# Side chains at a minibinder's interface with a CinA domain

The surface covered by the binder lay near the C-terminus of a CinA C-terminal domain-containing protein from the PVC group of bacteria. It comprised a strand, a loop and the following helix, with hydrophobic side chains set among polar and charged ones.

Target: MDKGRESLIEAIQSSGFQSVWAVTGGGVGAVHAMLAHPGASRFVLDIRIPYSPDALAGFLGKTPASSCSEDAARAMAQVAFDHASSLTHHALGIACTAALQTKRTRRGADRAHICIQSAGQTVCEKVDVAPGSRSQQDAFLSGVLLDRIAEFVGADQ

Starting binder, 64 residues: SKEEAIAILERDFGEPVTDEQYEARKKFFKKAGKKYKKKMEKGDKTVSRRYFRRITFYYKLLHA

Structure prediction before any mutation:
């Protein structure tokens, strides 16, 4: 494990936020990295992976026009934030929805949408995902997700 | 060097890197570097500084 990543995760866990995550289509490497590092319970309240279209619609309370879009990521972050808010006064909603490489070798925009929501702000970002196998793409996206979380919680300084 | 760059990519992404993947990534990070540099110059608040540094790191790694 990269020592820089370990330090980043420790900083996130010490941020004072407590979070609910919603992750689908990609970014599960970030979940693994966060939960595998000691002290994760200081930051993570719950993590939901609504992976099928029906599960995502149930999670959102509506059927999104696209499961991988800014609108979907915003809705996921809102549901996650609302859940975190029911559990803590220092709530963070973290959303990542991705369209990564499948078994087909089709051309298409491999991408993700990340949305992070606190009581004071919401930030959304579209991420172009570097080419590679699905595993390589998830590793790339997971690093970006952790970076964005770290910047969000450090940006409240 | 290319060999050193491949070693770092394999460390960071957890899988062997083929020559085809190496070339595809060179192209990707060059394009992404230009795109995000323009966004940073415009003051685009949606741009993550950590993401931009990550893009720049791989661009320099692959084009050194």
């Amino acid at each position: 494990m990269d020592k820089g990543r370990e330090s980043l995760i420790e900083a996130i866990q010490s941020s004072g936020f407590q979070s609910v995550w919603a992750v689908t289509g990609g970014g599960v490497g970030a979940v693994h990295a966060m939960l595998a590092h000691p002290g994760a319970s200081r930051f993570v309240l719950d993590i939901r992976i609504p992976y099928s279209p029906d599960a995502l619609a149930g999670f959102l309370g509506k059927t999104p026009a696209s499961s991988c879009s800014e609108d979907a990521a915003r809705a996921m972050a809102q549901v996650a934030f609302d859940h975190a808010s029911s559990l803590t006064h220092h709530a963070l909603g973290i959303a990542c929805t991705a369209a990564l490489q499948t078994k087909r070798t089709r051309r298409g925009a491999d991408r993700a949408h990340i949305c992070i929501q606190s009581a004071g702000q919401t930030v959304c970002e579209k991420v172009d995902v570097a080419p590679g196998s699905r595993s390589q793409q998830d590793a790339f996206l997971s690093g970006v997700l952790l970076d964005r979380i770290a910047e969000f919680v450090g940006a409240d300084q | 060097s290319k060999e050193e760059a491949i070693a770092i990519l394999e460390r960071d992404f957890g899988e062997p890197v083929t020559d085809e993947q190496y070339e595809a990534r060179k192209k990707f990070f060059k394009k992404a570097g230009k795109k995000y540099k323009k966004k940073m110059e415009k003051g685009d608040k949606t741009v993550s500084r950590r993401y931009f540094r990550r893009i720049t790191f791989y661009y320099k790694l692959l084009h050194a």

All structures and binding effects described here were computed, and none was measured. Each design was made from the best so far, the incumbent, and compared with it. The starting binder could not be placed on the target with confidence.

## The binder's aromatic positions

Swapping Tyr51 to Ala in binder helix 3 was expected to leave affinity about the same. Neither version had a reliable pose, so the loss of the ring taught little. The starting binder remained the incumbent.

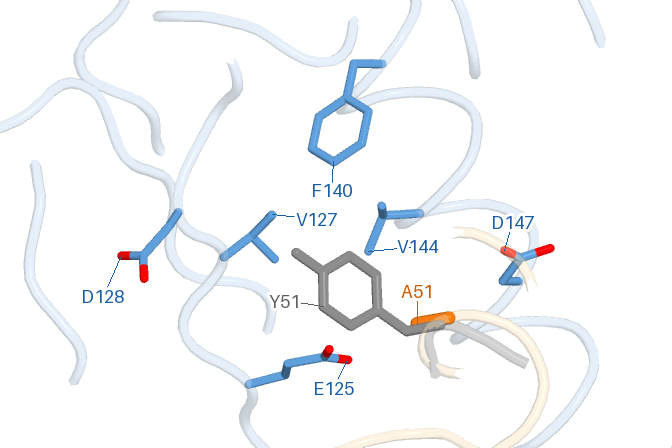
Binder Tyr51 to Ala near target Val127, Asp128 and Val144, with the old side chain gray, the new one orange and target residues blue. Throughout, dashed lines are the polar contacts of just the one model drawn; a bond that most other predictions lack is treated as absent in the text.

Upon swapping Tyr36 to Phe in helix 2, the complex was predicted to form about as readily. With the pose still uncertain, the missing hydroxyl could not be tied to any contact, and the swap was dropped.

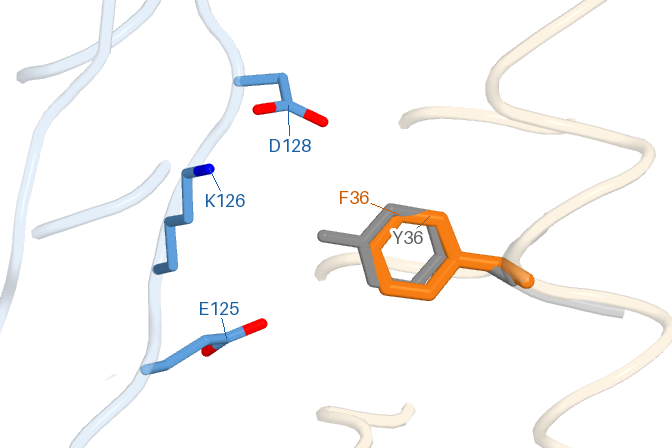
Binder Tyr36 to Phe near target Glu125, Lys126 and Asp128.

With Phe28 changed to Trp, the incumbent was outperformed as a predicted binder. A well-defined pose appeared, with this helix 2 residue lying against target Asp128, Val129, Ala130 and Pro131. The broad indole plausibly anchored the binder where strand became loop, and it was carried forward.

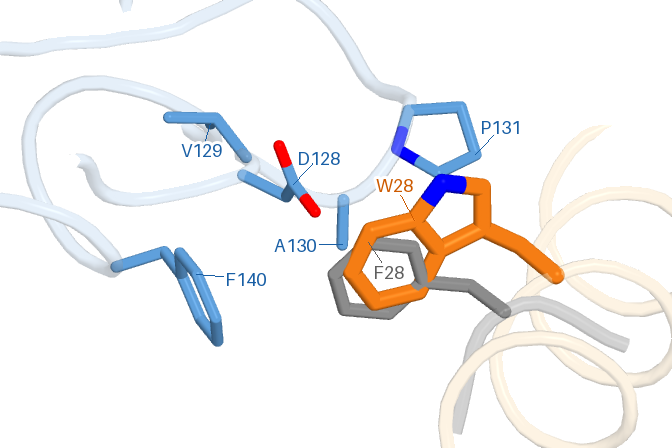
Binder Phe28 to Trp beside target Asp128 through Pro131 and Phe140.

The Trp28 to Val variant's modelled grip was far looser than before. No dependable pose survived, probably because a short, branched side chain could not span the four target residues that the indole had covered.

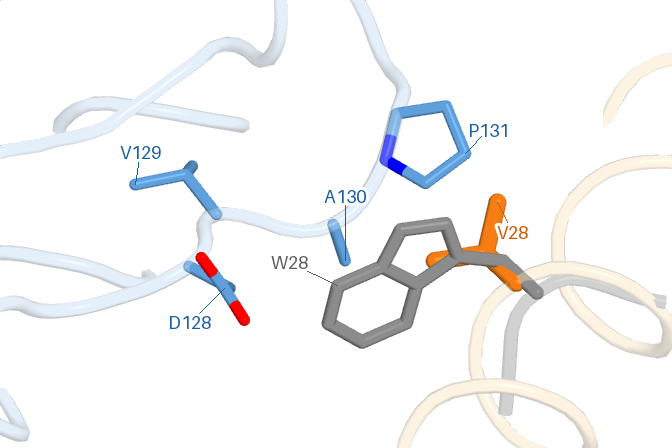
Binder Trp28 to Val, laid onto the earlier pose, beside target Asp128 through Pro131.

## The target's helix and its flanks

With Arg54 swapped to Phe in helix 3, the target was predicted to find the binder a looser partner. Arginine had rested against target Phe140 and Gly143, hydrogen-bonded to the Gly143 backbone and formed a salt bridge with Asp147. Phenylalanine could supply neither polar interaction, and the pose became uncertain.

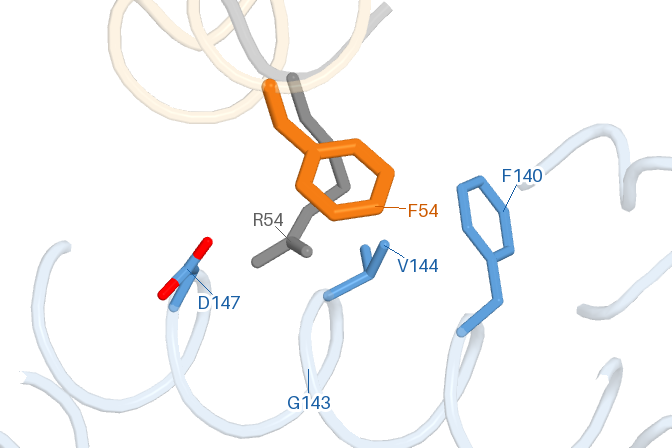
Binder Arg54 to Phe near target Phe140, Gly143, Val144 and Asp147.

Swapping Glu15 to Lys, in the loop after binder helix 1, was expected to lower affinity. Glutamate had hydrogen-bonded to target Ser133 and Ser135 and leaned on Gln136. The start of a helix generally welcomes negative charge, which may explain why lysine left no clear pose.

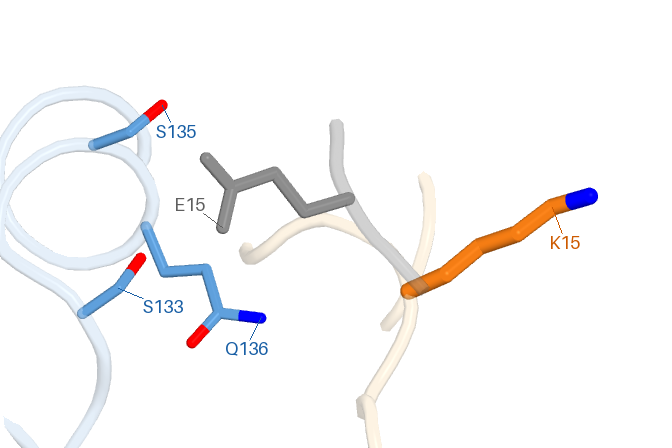
Binder Glu15 to Lys near target Ser133, Ser135 and Gln136.

Upon swapping Tyr36 to Trp, the modelled complex formed less readily. In the incumbent, tyrosine hydrogen-bonded to target Asp128. The bulkier indole presumably could not put its donor in the same place, and the binder's position became doubtful.

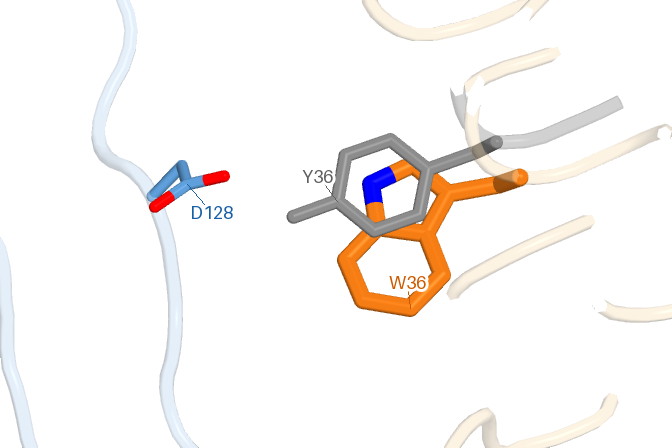
Binder Tyr36 to Trp beside target Asp128.

With Phe13 changed to Leu in helix 1, the incumbent was outdone in predicted binding. Phenylalanine had touched target Gln136 and Phe140, whereas leucine touched only Gln136. Meanwhile binder Glu15 gained a hydrogen bond to Gln136 and binder Arg25 lost one. These contacts did not clearly explain the gain, but Leu13 was kept.

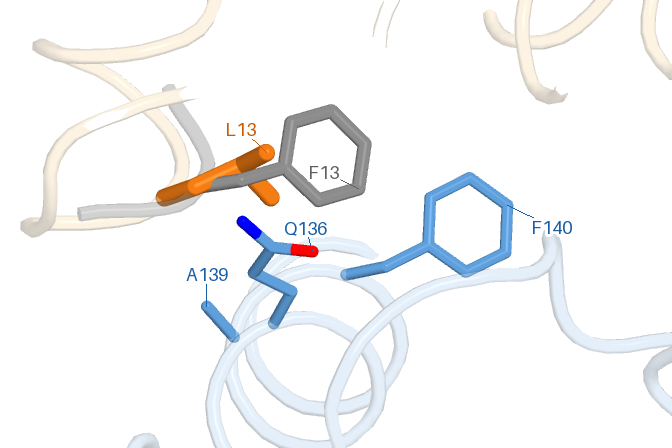
Binder Phe13 to Leu near target Gln136, Ala139 and Phe140.

A design combining Glu15 to Asp, Arg25 to Pro, Phe29 to Lys and Tyr36 to Leu had a far looser predicted grip. It had no trustworthy pose. Previously, Glu15 had bonded to target Ser133, Ser135 and Gln136, Arg25 to the Pro131 backbone and Tyr36 to Asp128, while Phe29 lay against Ala130 and Phe140. Shortened reach, proline within a helix, charge on a hydrophobic patch and a missing hydroxyl were all plausible causes.

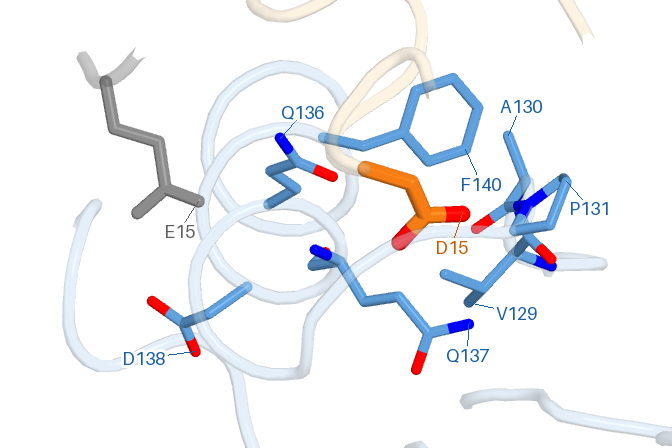
Binder Glu15 to Asp, laid onto the earlier pose, with target residues including Pro131, Gln136 and Phe140.

With Arg54 swapped to Tyr, the target was expected to find a looser partner. The pose again became unreliable. Tyrosine could donate a hydrogen bond, but it lacked the positive charge that had paired with target Asp147.

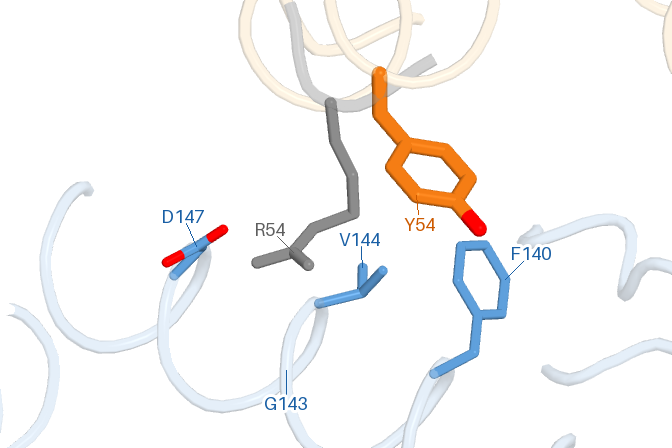
Binder Arg54 to Tyr near target Phe140, Gly143, Val144 and Asp147.

## Binder helix 2 and the target's loop

Swapping Glu20 to Gln was expected to leave affinity essentially intact. Neither side chain held a lasting contact with the target, so the charge apparently mattered little. Binder Tyr51 picked up contact with target Phe140, but the incumbent stayed.

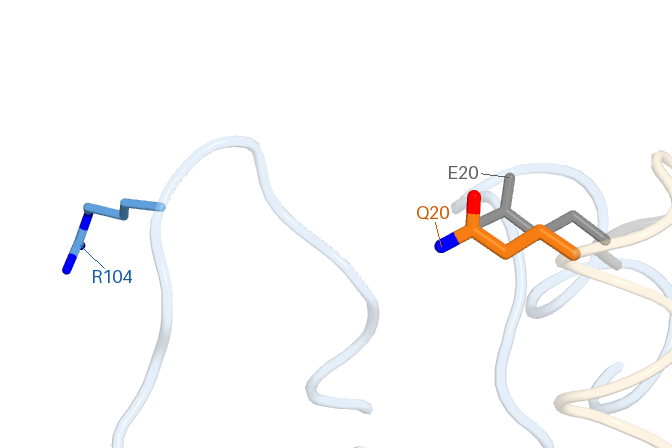
Binder Glu20 to Gln with target Arg104.

Upon swapping Trp28 back to Phe, the complex was predicted to form less readily. Phenylalanine still met target Asp128 through Pro131 and added Phe140, while binder Ala24 reached Pro131. However, binder Tyr36 lost its hydrogen bond to Asp128, and Arg54 its contact with Phe140. The larger ring may have seated the whole binder better.

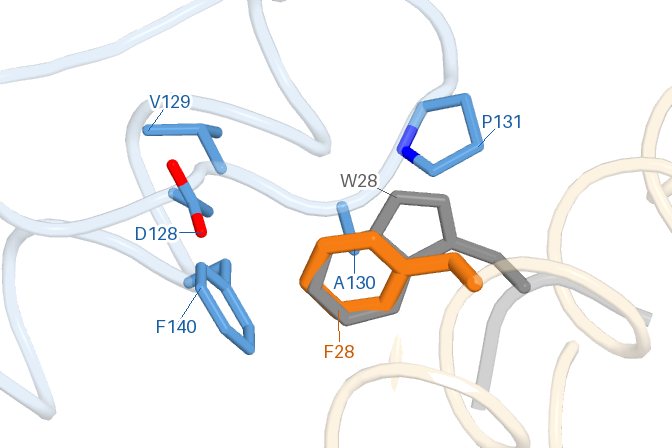
Binder Trp28 to Phe beside target Asp128 through Pro131 and Phe140.

With Arg25 changed to Met, the incumbent was far outperformed as a predicted binder. Arginine had hydrogen-bonded to the backbone of target Pro131, whereas methionine only grazed Pro131, Gly132 and Gln136. Elsewhere, binder Leu13 reached target Phe140 and Ala24 met Pro131, although Glu15 lost its bond to Gln136. A smaller, neutral side chain perhaps let its neighbours settle closer. Met25 was carried forward.

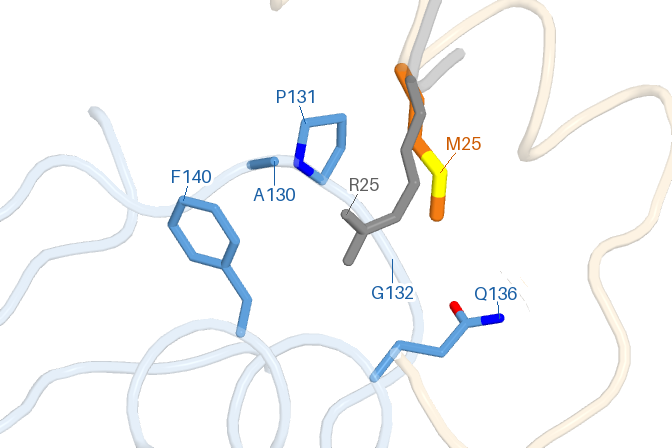
Binder Arg25 to Met near target Pro131, Gly132 and Gln136.

## In and around binder helix 3

The Ser48 to Lys variant's computed grip was about as tight as before. Serine, in the loop before helix 3, had hydrogen-bonded to target Glu125. Lysine merely lay against that residue, forming no salt bridge, and binder Leu13 lost touch with target Phe140. The swap was not kept.

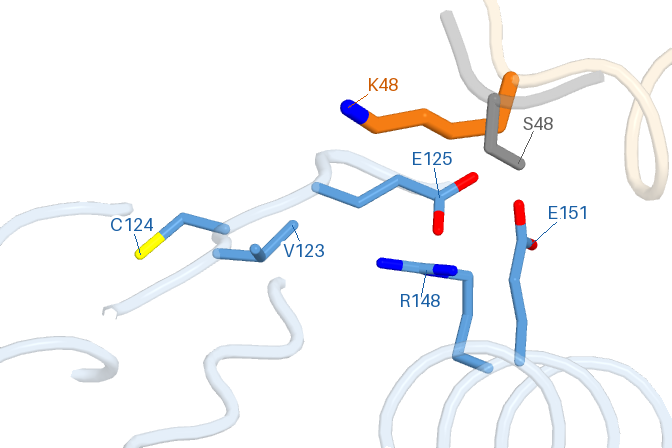
Binder Ser48 to Lys near target Glu125, Arg148 and Glu151.

With Arg54 swapped to His, the target was predicted to find a far looser partner. Histidine touched target Phe140 and Val144, but the Gly143 hydrogen bond and Asp147 salt bridge were gone. All three ring replacements thus suggested that this site needed arginine's reach and charge.

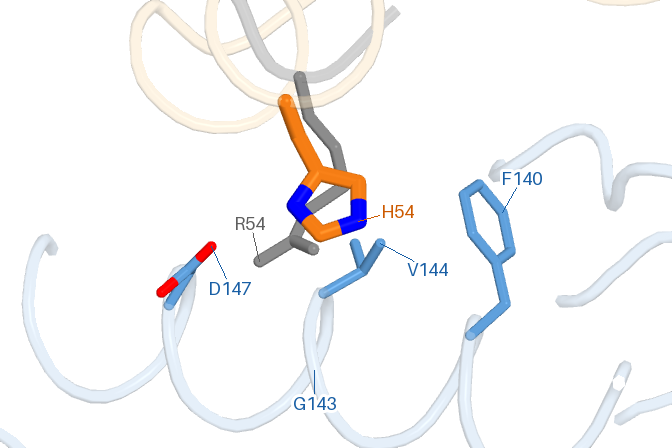
Binder Arg54 to His near target Phe140, Gly143, Val144 and Asp147.

Swapping Val17 to Ser, Gln21 to Glu, Lys35 to Met and Tyr51 to Arg together was expected to lower affinity greatly. The model could no longer place the binder reliably. Val17 had brushed target Gln136, Gln21 had hydrogen-bonded to it, and Lys35 had formed a salt bridge with Asp128. Tyr51 had covered target Val127 and Val144 while bonding to the Asp128 backbone. Losing the salt bridge or putting charge against the valines could have hurt, but no swap was isolated.

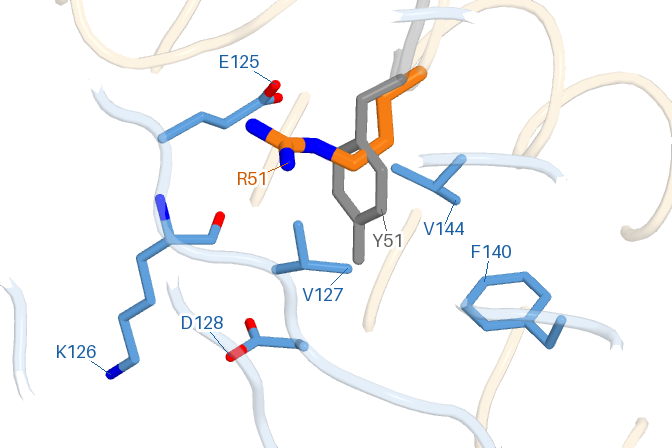
Binder Tyr51 to Arg, laid onto the earlier pose, near target Val127, Asp128 and Val144.

## The neighbourhood of target Gln136

Upon swapping Gln21 to Leu in helix 2, the modelled complex formed less readily. A hydrogen bond to target Gln136 gave way to packing against Pro131 and Gly132. Binder Leu13, Ala24 and Arg50 also lost contact with target Phe140, Pro131 and Asp156, respectively, suggesting that the amide had helped to position the binder.

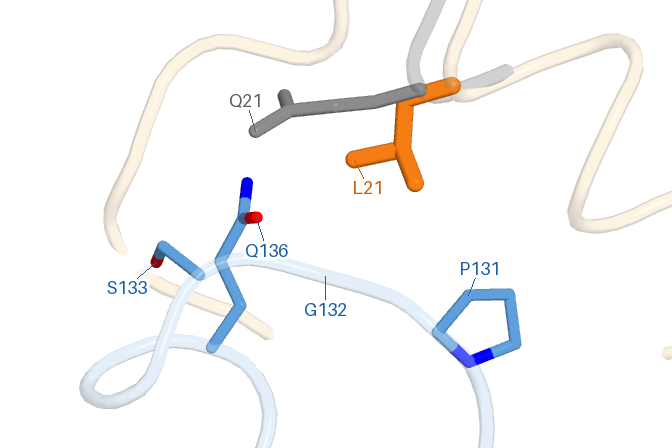
Binder Gln21 to Leu near target Pro131, Gly132, Ser133 and Gln136.

Against a design combining Asp12 to Gln, Leu13 to Ile, Gln21 to Tyr and Ala24 to Leu, the incumbent was predicted to be much the better binder. The variant had no convincing pose. Asp12 had only skimmed target Ala139, but Leu13 had packed against Gln136 and Phe140, Gln21 had bonded to Gln136, and Ala24 had sat against Pro131. Crowding was plausible, though no single swap could be blamed.

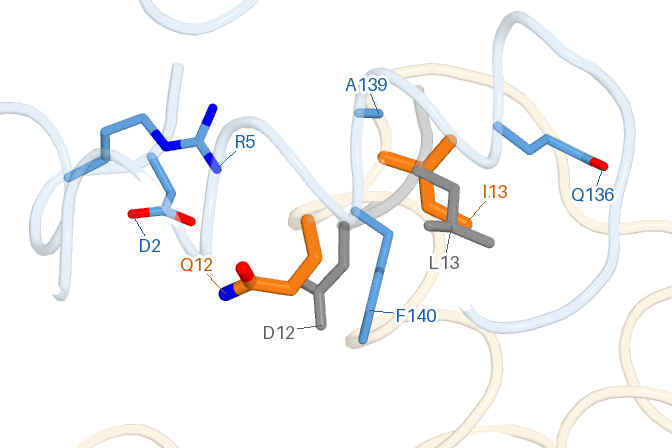
Binder Leu13 to Ile and Asp12 to Gln near target Asp2, Arg5, Gln136, Ala139 and Phe140.

A design combining Ala7 to Lys, Pro16 to Arg, Val47 to Thr and Arg53 to Gln had a tighter predicted grip. Binder positions 7 and 53 made no persistent target contact, before or after. Position 16 kept its backbone hydrogen bond to target Gln136, and position 47 still only brushed Glu125. The contacts left the gain unexplained, and all four swaps were kept as a group.

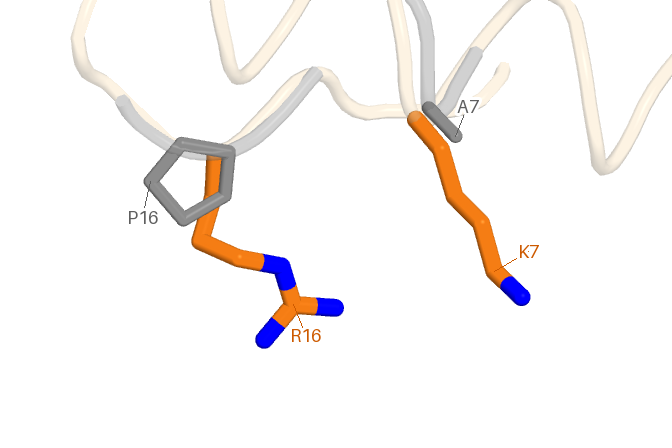
Binder Pro16 to Arg and Ala7 to Lys, with no target residue close enough to be drawn.

## What this surface asked of a binder

That design was the best overall, with a confidently modelled interface and far better predicted binding than the start. It carried Lys7, Leu13, Arg16, Met25, Trp28, Thr47 and Gln53.

Final binder: SKEEAIKILERDLGERVTDEQYEAMKKWFKKAGKKYKKKMEKGDKTTSRRYFQRITFYYKLLHA

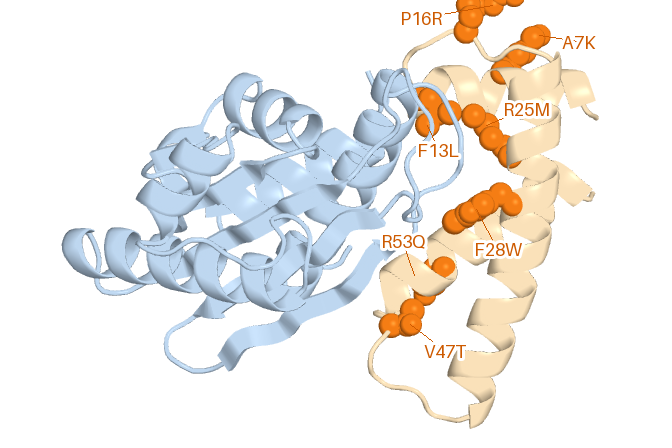
The whole final complex, with the target pale blue, the binder pale orange and side chains differing from the start as orange spheres.

The predictions favored tryptophan at binder position 28, covering target Asp128 through Pro131, and arginine at 54, joining Phe140, Gly143 and Asp147. Near the start of the target's helix they favored glutamate at 15 and glutamine at 21 for hydrogen bonding, leucine over phenylalanine at 13, and methionine over arginine at 25. Tyrosine was preferred to tryptophan at 36, opposite target Asp128.

Other modelled contacts were less directly tested. Binder Ala24, Phe29 and Tyr51 covered hydrophobic patches, while Lys35, Arg49 and Arg50 paired with target Asp128, Asp156 and Asp147, respectively. Binder Asp12 remained near the like charge of target Asp2.

The predictions argued against smaller side chains at binder position 28, rings at 54, charge reversal at 15 and a hydrophobic replacement at 21. Overall, they favored a broad aromatic anchor on the target's strand and loop, hydrogen-bonding partners around its Gln136, and long, positive side chains facing its aspartates.